# Substitutions in a nanobody against a cobalamin biosynthesis protein

The target is a cobalamin biosynthesis protein from Clostridiaceae: MPKILILGIGCRKNTSVTAIKDGVTRVLKEHNISSLAIAGCASIDLKKEEKGLCEFARDTGVPFYTYPAEILAGIQGDFTSSSFVKQITGVDNVCERAALCCVKELGGGKLIIKKEAAAGVTVAAAVLDWKVMI

The starting nanobody, numbered sequentially along its chain: QVQLQESGGGLVQAGGSLRLSCAASGTISSFFLTGWYRQAPGKERELVAGIFSNGIINYADSVKSRFTISRDNAKNTVYLQMNSLKPEDTAVYYCAAISFPRGRKTYWGQGTQVTVSS

The predicted pose of the binder on its target:
Amino acid sequence: MPKILILGIGCRKNTSVTAIKDGVTRVLKEHNISSLAIAGCASIDLKKEEKGLCEFARDTGVPFYTYPAEILAGIQGDFTSSSFVKQITGVDNVCERAALCCVKELGGGKLIIKKEAAAGVTVAAAVLDWKVMI
Amino acid sequence: QVQLQESGGGLVQAGGSLRLSCAASGTISSFFLTGWYRQAPGKERELVAGIFSNGIINYADSVKSRFTISRDNAKNTVYLQMNSLKPEDTAVYYCAAISFPRGRKTYWGQGTQVTVSS
């Protein structure tokens, strides 16, 4: 059965769609996961008009949704910590939190790829538990 | 608001075939998941087949290889071709569409009865 994935993506302002595609491709390849498994992507509200992310979602043919920092900061889970504290906004692990938040909103799921950096972007992935979608 | 209308149910003998249709009043390709659920008497409603926004198709194990889901975006219609029907397939079949913004919403049709006689 094919996996249904929600990607969480973090990037700097003005990151190109090419860098985002490259980062996603590298992360998924390392985990032996086809990019055809991508069914949506998620990030933080600060990035809702980030051109590269919007273009990535459009080119991939999947929805793009963002969450307020407060929602992402409050979601429970086992998230990668960095040496830099996620104080203030929770921005440091946006990709993990956004991916997990999205699959939980859709009915359930879990992280299967913790935050990984490639091509100047951070990528995480959550698998959707499609059997409980009602 | 989206309205879903199922058709094509009925009585069929075991081993036979039926094709269900679900016509939508809105653009069906914009949903995260469009698909078919079924509920037999005394059982929980279960996903039978679904088409995700990326085009991936999933089937329940019990119908895999016998049922085929498809979508016609120009007609705003989703189909379920059901072959090699078994009495265990007897259920009310519901079309569903699941949106993908915050506050996820599921739209349901009213259902169509499929009865498979032995």

All structures and binding outcomes here are computed predictions, not experimental measurements.

## I98E and G103L

Here's what I98E and G103L do to this binder: they sharply lower its predicted affinity. In the starting design, the first baseline, Ile98 of CDR3 rests against target Met133, and the Gly103 backbone hydrogen-bonds to target Glu105. The variant cannot be placed reliably on the target. A charge beside methionine or a crowded loop could be responsible. Neither substitution is kept.

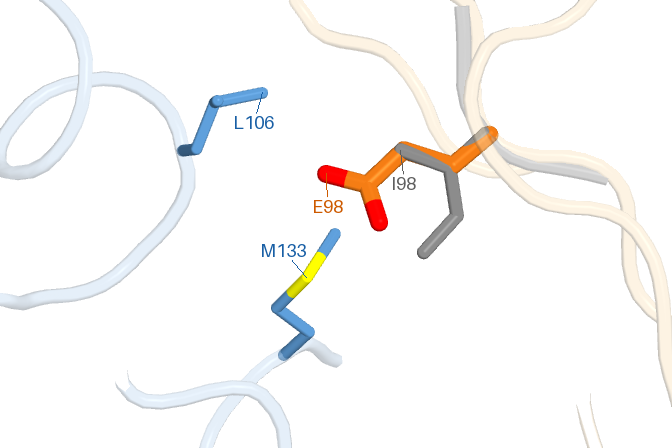
I98E overlaid on the baseline pose, with the old side chain gray, the new one orange, and target Leu106 and Met133 blue. The close-ups each come from a single predicted structure, whose polar contacts are dashed; the text counts only contacts that most of the models share.

## L33F and R104K

Against the target, L33F with R104K makes for a better predicted binder. Phe33 in CDR1 touches target Met133, as leucine did. Lys104 in CDR3 keeps arginine's contact with target Leu106 and its hydrogen bond to the Ile134 backbone. Binder Asn54 gains a bond to the backbone of target Ala37. An aromatic ring may suit methionine, but these similar contacts leave the gain largely unexplained. This becomes the baseline.

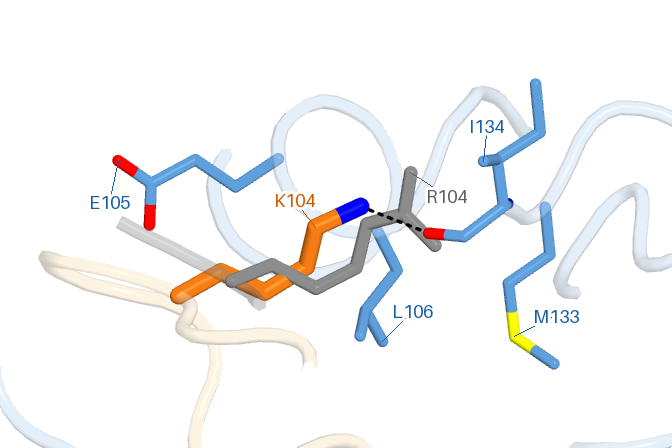
R104K beside target Glu105, Leu106, Met133 and Ile134.

## N54T, R102Y and T106V

Per the model, N54T, R102Y and T106V together enhance recognition of the target. In CDR2, Thr54 gives up asparagine's hydrogen bonds to the target backbone at Leu36, Ala37 and Ile38, and lies against Ala39 and Val62. In CDR3, Tyr102 trades arginine's contacts with target Tyr67 and Pro68 for a backbone hydrogen bond to Glu105. Binder Val106 settles against target Ile134, which threonine only grazed. Added nonpolar contact may outweigh the lost bonds, and all three substitutions carry forward.

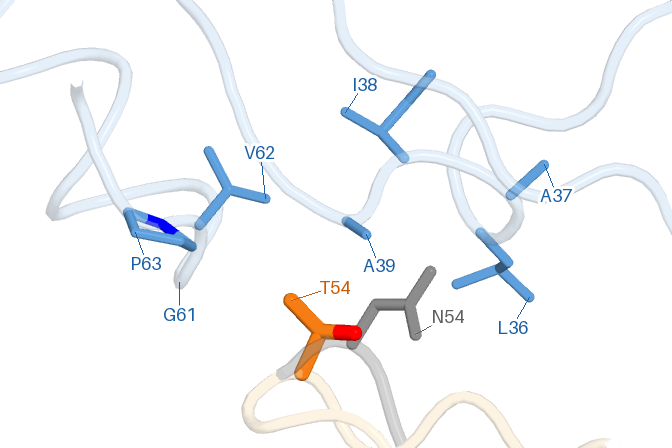
N54T near target Leu36 through Ala39 and Val62.

## F32Y, P101V and Y102N

F32Y, P101V and Y102N make predicted binding much weaker. Baseline Phe32 in CDR1 sits among target Ile6, Ala39, Leu106 and Leu128, while binder Pro101 meets target Tyr65 and the Tyr102 backbone bonds to target Glu105. No dependable complex emerges for the variant. A hydroxyl may be costly in that greasy pocket, and losing proline may loosen CDR3. The baseline stands.

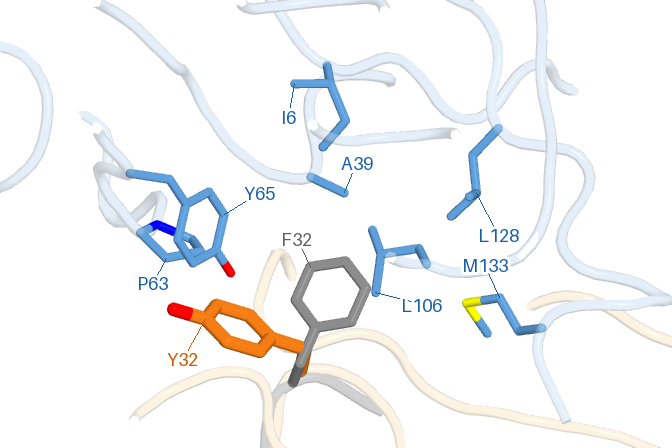
F32Y overlaid on the baseline pose among target Ile6, Ala39, Leu106 and Leu128.

## F32M and N58I

The variant with F32M and N58I, modelled with the target, appears to be a far weaker binder. Methionine replaces the ring in the same pocket, and isoleucine replaces the CDR2 amide lying against target Trp130. The binder's placement becomes uncertain. Both replacements of Phe32 fit a preference for a flat, nonpolar ring, although neither is tested alone. The pair is dropped.

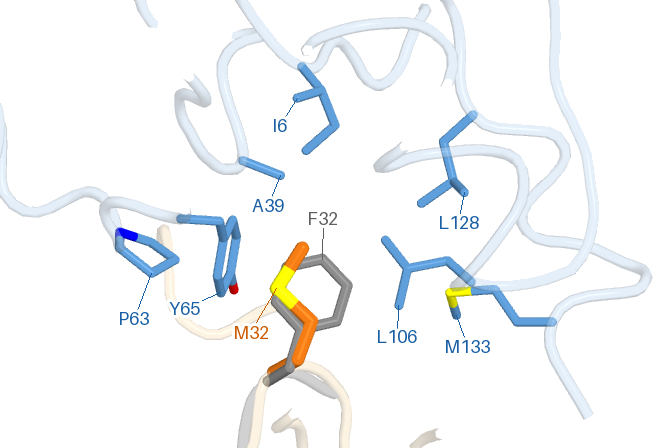
F32M superimposed on the baseline pose near target Ile6, Ala39, Leu106 and Leu128.

## F100L and V106T

Introducing F100L and V106T into CDR3 raises the binder's predicted affinity. Leu100 retains phenylalanine's contacts with target Tyr65, Glu105 and Leu106, losing Cys102, and the restored Thr106 still meets target Ile134. Elsewhere, framework Tyr37 gains a hydrogen bond to the backbone of target Met133, and binder Phe52 and Asn58 reach target Ala39 and Ile4, respectively, while a few other contacts disappear. The smaller leucine may let the binder settle differently. This is the new baseline, so Val106 appears dispensable.

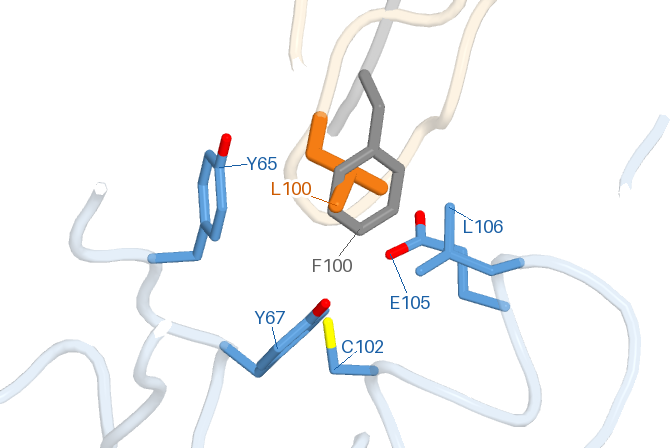
F100L beside target Tyr65, Cys102, Glu105 and Leu106.

## F33M and L100K

Here's what F33M and L100K do: they greatly reduce computed affinity. They alter the ring touching target Met133 and the leucine touching target Tyr65, Glu105 and Leu106, leaving no trustworthy arrangement. The nearby glutamate might seem to invite lysine, but burying a charge beside tyrosine and leucine may cost more than a salt bridge returns. The baseline is unchanged.

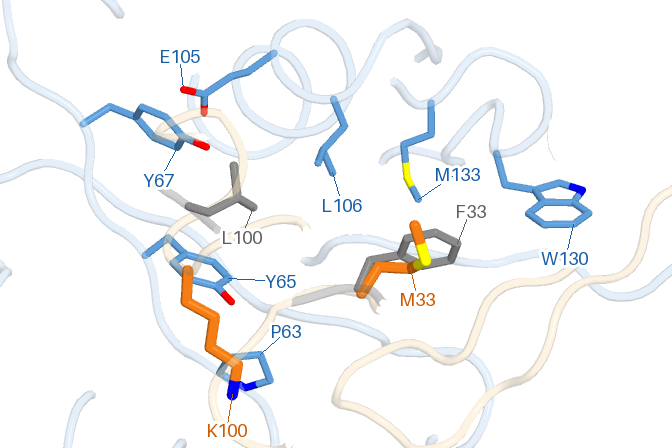
L100K and F33M overlaid on the baseline pose, with target Tyr65, Glu105, Leu106 and Met133.

## L100Q and Y102T

Against the target, L100Q with Y102T makes for a much worse predicted binder. In the current baseline, Tyr102 lies against target Tyr67 and Pro68, and Leu100 covers the patch around target Tyr65. The variant's contacts cannot be assigned with confidence. Glutamine, like lysine, may be too polar at position 100, and threonine offers less surface than tyrosine. Neither is retained.

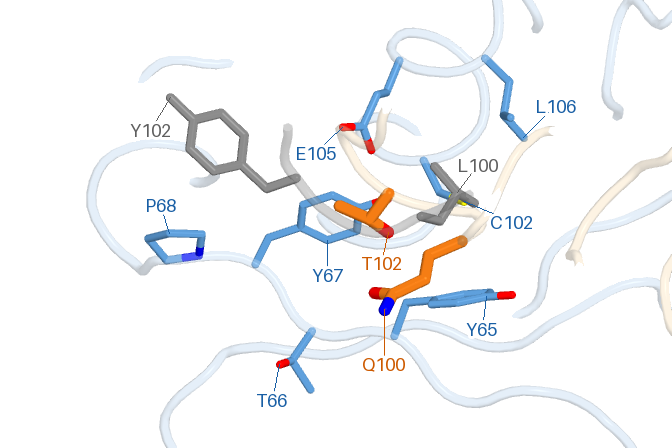
Y102T and L100Q placed on the baseline pose near target Tyr65, Tyr67, Pro68 and Leu106.

## F33A, F52M and N58K

Per the model, F33A, F52M and N58K severely impair recognition of the target. Baseline Phe52 in CDR2 spans target Ile4, Ala39, Leu128 and Met133, while Phe33 also touches that methionine and Asn58 meets target Ile4 and Trp130. The variant finds no convincing fit, plausibly because it removes two rings and brings a charge to a hydrophobic surface. The baseline stays.

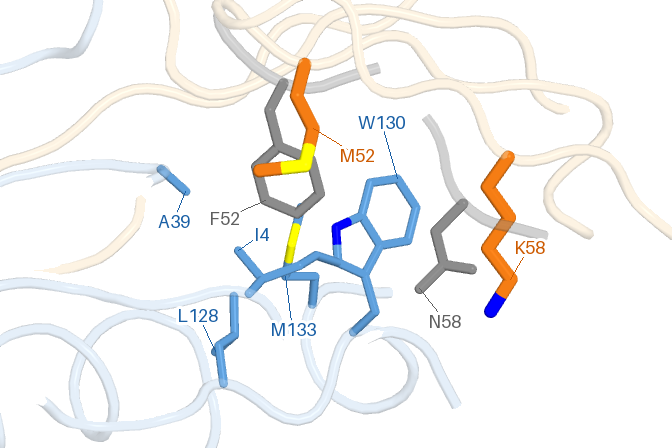
F52M and N58K with target Ile4, Ala39, Leu128, Trp130 and Met133.

## T34V and I56L

T34V and I56L make predicted binding stronger. Position 34 in CDR1 has no consistent target contact before or after. Leu56 in CDR2 keeps isoleucine's contacts with target Ile4 and Ala37 but loses Ala39. Framework Leu47 now reaches target Met133, and binder Ile98 shifts from that residue to Ile134. Subtle repacking is possible, though the contacts offer no clear explanation. Both substitutions join the baseline.

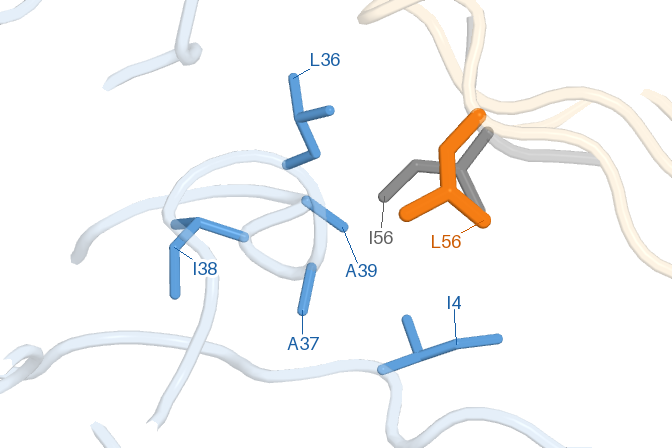
I56L beside target Ile4, Ala37 and Ala39.

## F33I and T106S

Modelled with the target, the variant carrying F33I and T106S looks like a much weaker binder. Baseline Phe33 now touches both Trp130 and Met133 of the target, whereas Thr106 only brushes target Ile134. Loss of the ring seems the likelier cause, but without a reliable complex that remains an inference. The pair is discarded.

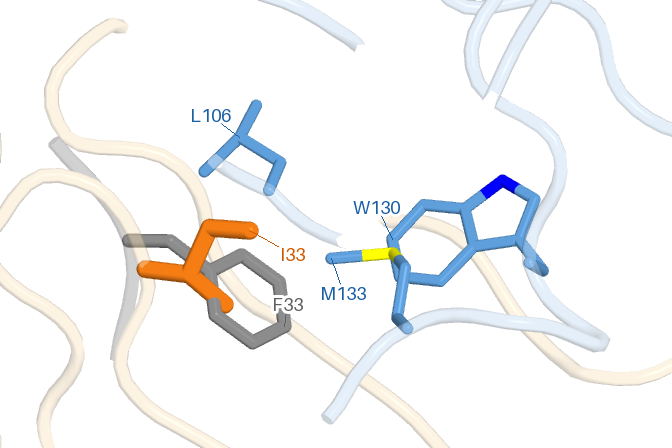
F33I with target Leu106, Trp130 and Met133.

## F33L, N58K and Y102R

Introducing F33L, N58K and Y102R lowers predicted affinity steeply. The replaced residues contact target Ile4, Trp130, Met133, Tyr67 and Pro68, and the variant has no well-defined binding position. Leu33 and Arg102 both occur in the starting design, which casts suspicion on lysine beside target Ile4 and Trp130, although the reversions may also undo earlier gains. The baseline holds.

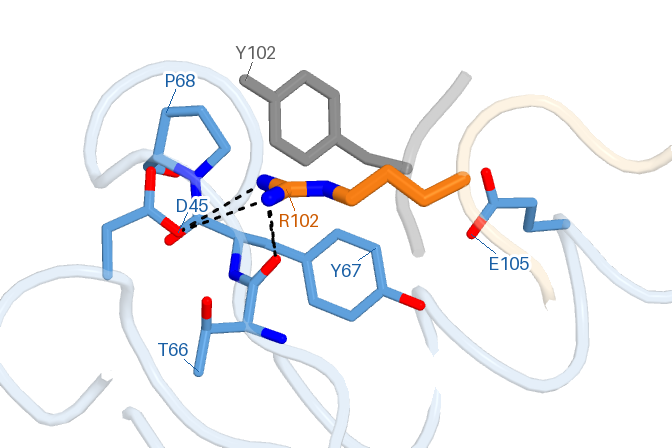
Y102R with target Asp45, Tyr67, Pro68 and Glu105.

## I98L and Y102F

Here's what I98L and Y102F do to the binder: they cause a large drop in expected affinity. Baseline Ile98 fits against target Leu106 and Ile134, and Tyr102 against target Tyr67 and Pro68. Although both substitutions are conservative, the variant cannot be docked with confidence. Isoleucine's branching or tyrosine's hydroxyl may matter, but the contacts do not show which. Neither substitution carries forward.

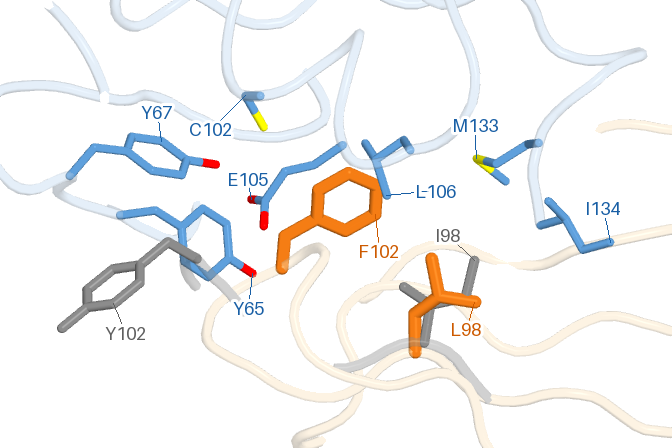
Y102F and I98L overlaid on the baseline pose, with target Tyr67, Leu106 and Ile134.

## I98K and Y102L

Against the target, I98K with Y102L makes for a far poorer predicted binder. Lysine puts a charge where isoleucine meets target Leu106 and Ile134, and leucine removes the ring beside target Tyr67 and Pro68. No credible complex results. Either change could disturb a close fit, consistent with the other variants at these positions. The baseline remains.

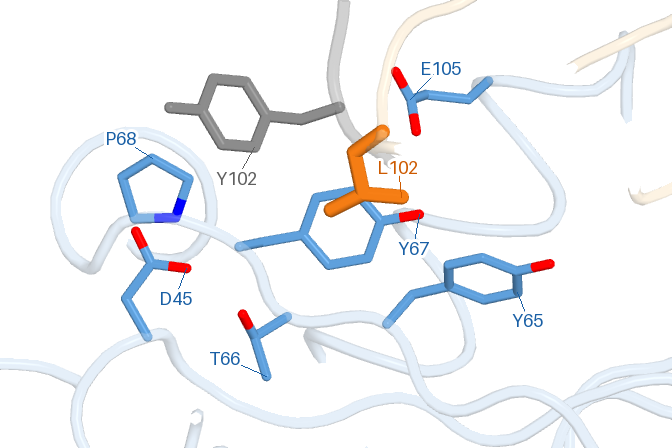
Y102L superimposed on the baseline pose near target Tyr67, Pro68 and Glu105.

## F52W and G103R

Per the model, F52W and G103R strongly impair recognition of the target. The variant's orientation is unresolved. Tryptophan may be too bulky for the space Phe52 occupies among target Ile4, Ala39, Leu128 and Met133. Arginine, like leucine earlier, may distort the loop where the Gly103 backbone bonds to target Glu105. Both are set aside.

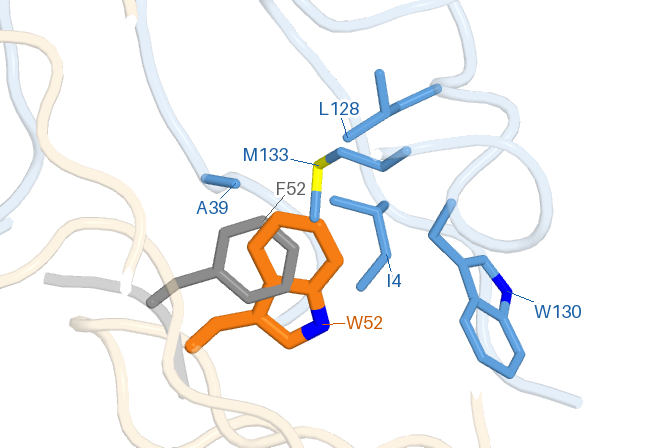
F52W with target Ile4, Ala39, Leu128, Trp130 and Met133.

## The resulting design: L33F, T34V, N54T, I56L, F100L, R102Y and R104K

The best design overall is the baseline reached with T34V and I56L. It is predicted to bind far better than the start, with a confidently modelled interface.

Its sequence is: QVQLQESGGGLVQAGGSLRLSCAASGTISSFFFVGWYRQAPGKERELVAGIFSTGLINYADSVKSRFTISRDNAKNTVYLQMNSLKPEDTAVYYCAAISLPYGKKTYWGQGTQVTVSS

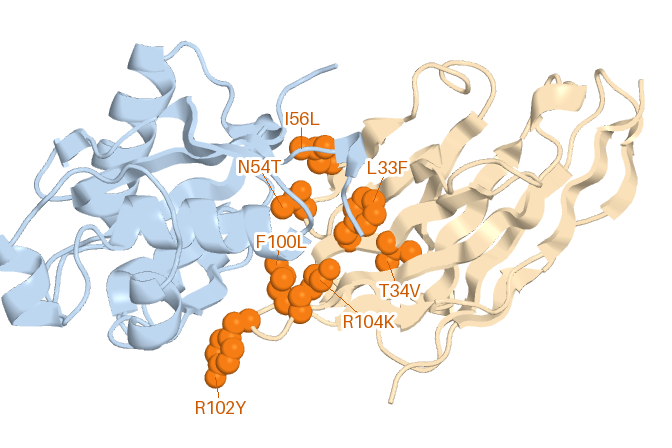
The final complex, with the target pale blue, the binder pale orange, and side chains that differ from the start as orange spheres.

## What this target wants from a binder

The predictions favor closely fitted hydrophobic side chains. Phenylalanines at binder positions 32, 33 and 52 cover a target surface that includes Ile4, Ile6, Ala39, Leu128, Trp130 and Met133. Small Thr54, aliphatic Leu56 and neutral Asn58 extend the binder's coverage.

In CDR3, they favor aliphatic Ile98 and Leu100 around target Leu106, Pro101 against target Tyr65, and Tyr102 against target Tyr67 and Pro68. Binder Gly103 and Lys104 supply backbone hydrogen bonds to target Glu105, while framework Tyr37, Leu47 and Trp108 hold the target's C-terminal stretch.

The predictions disfavor variants that put charges at binder positions 58, 98 or 100, replace the three phenylalanines or Tyr102, or add bulk at Gly103. Even conservative pairs can fare badly. Because every variant combines substitutions, these preferences are inferred from groups, and no single substitution has a demonstrated effect of its own.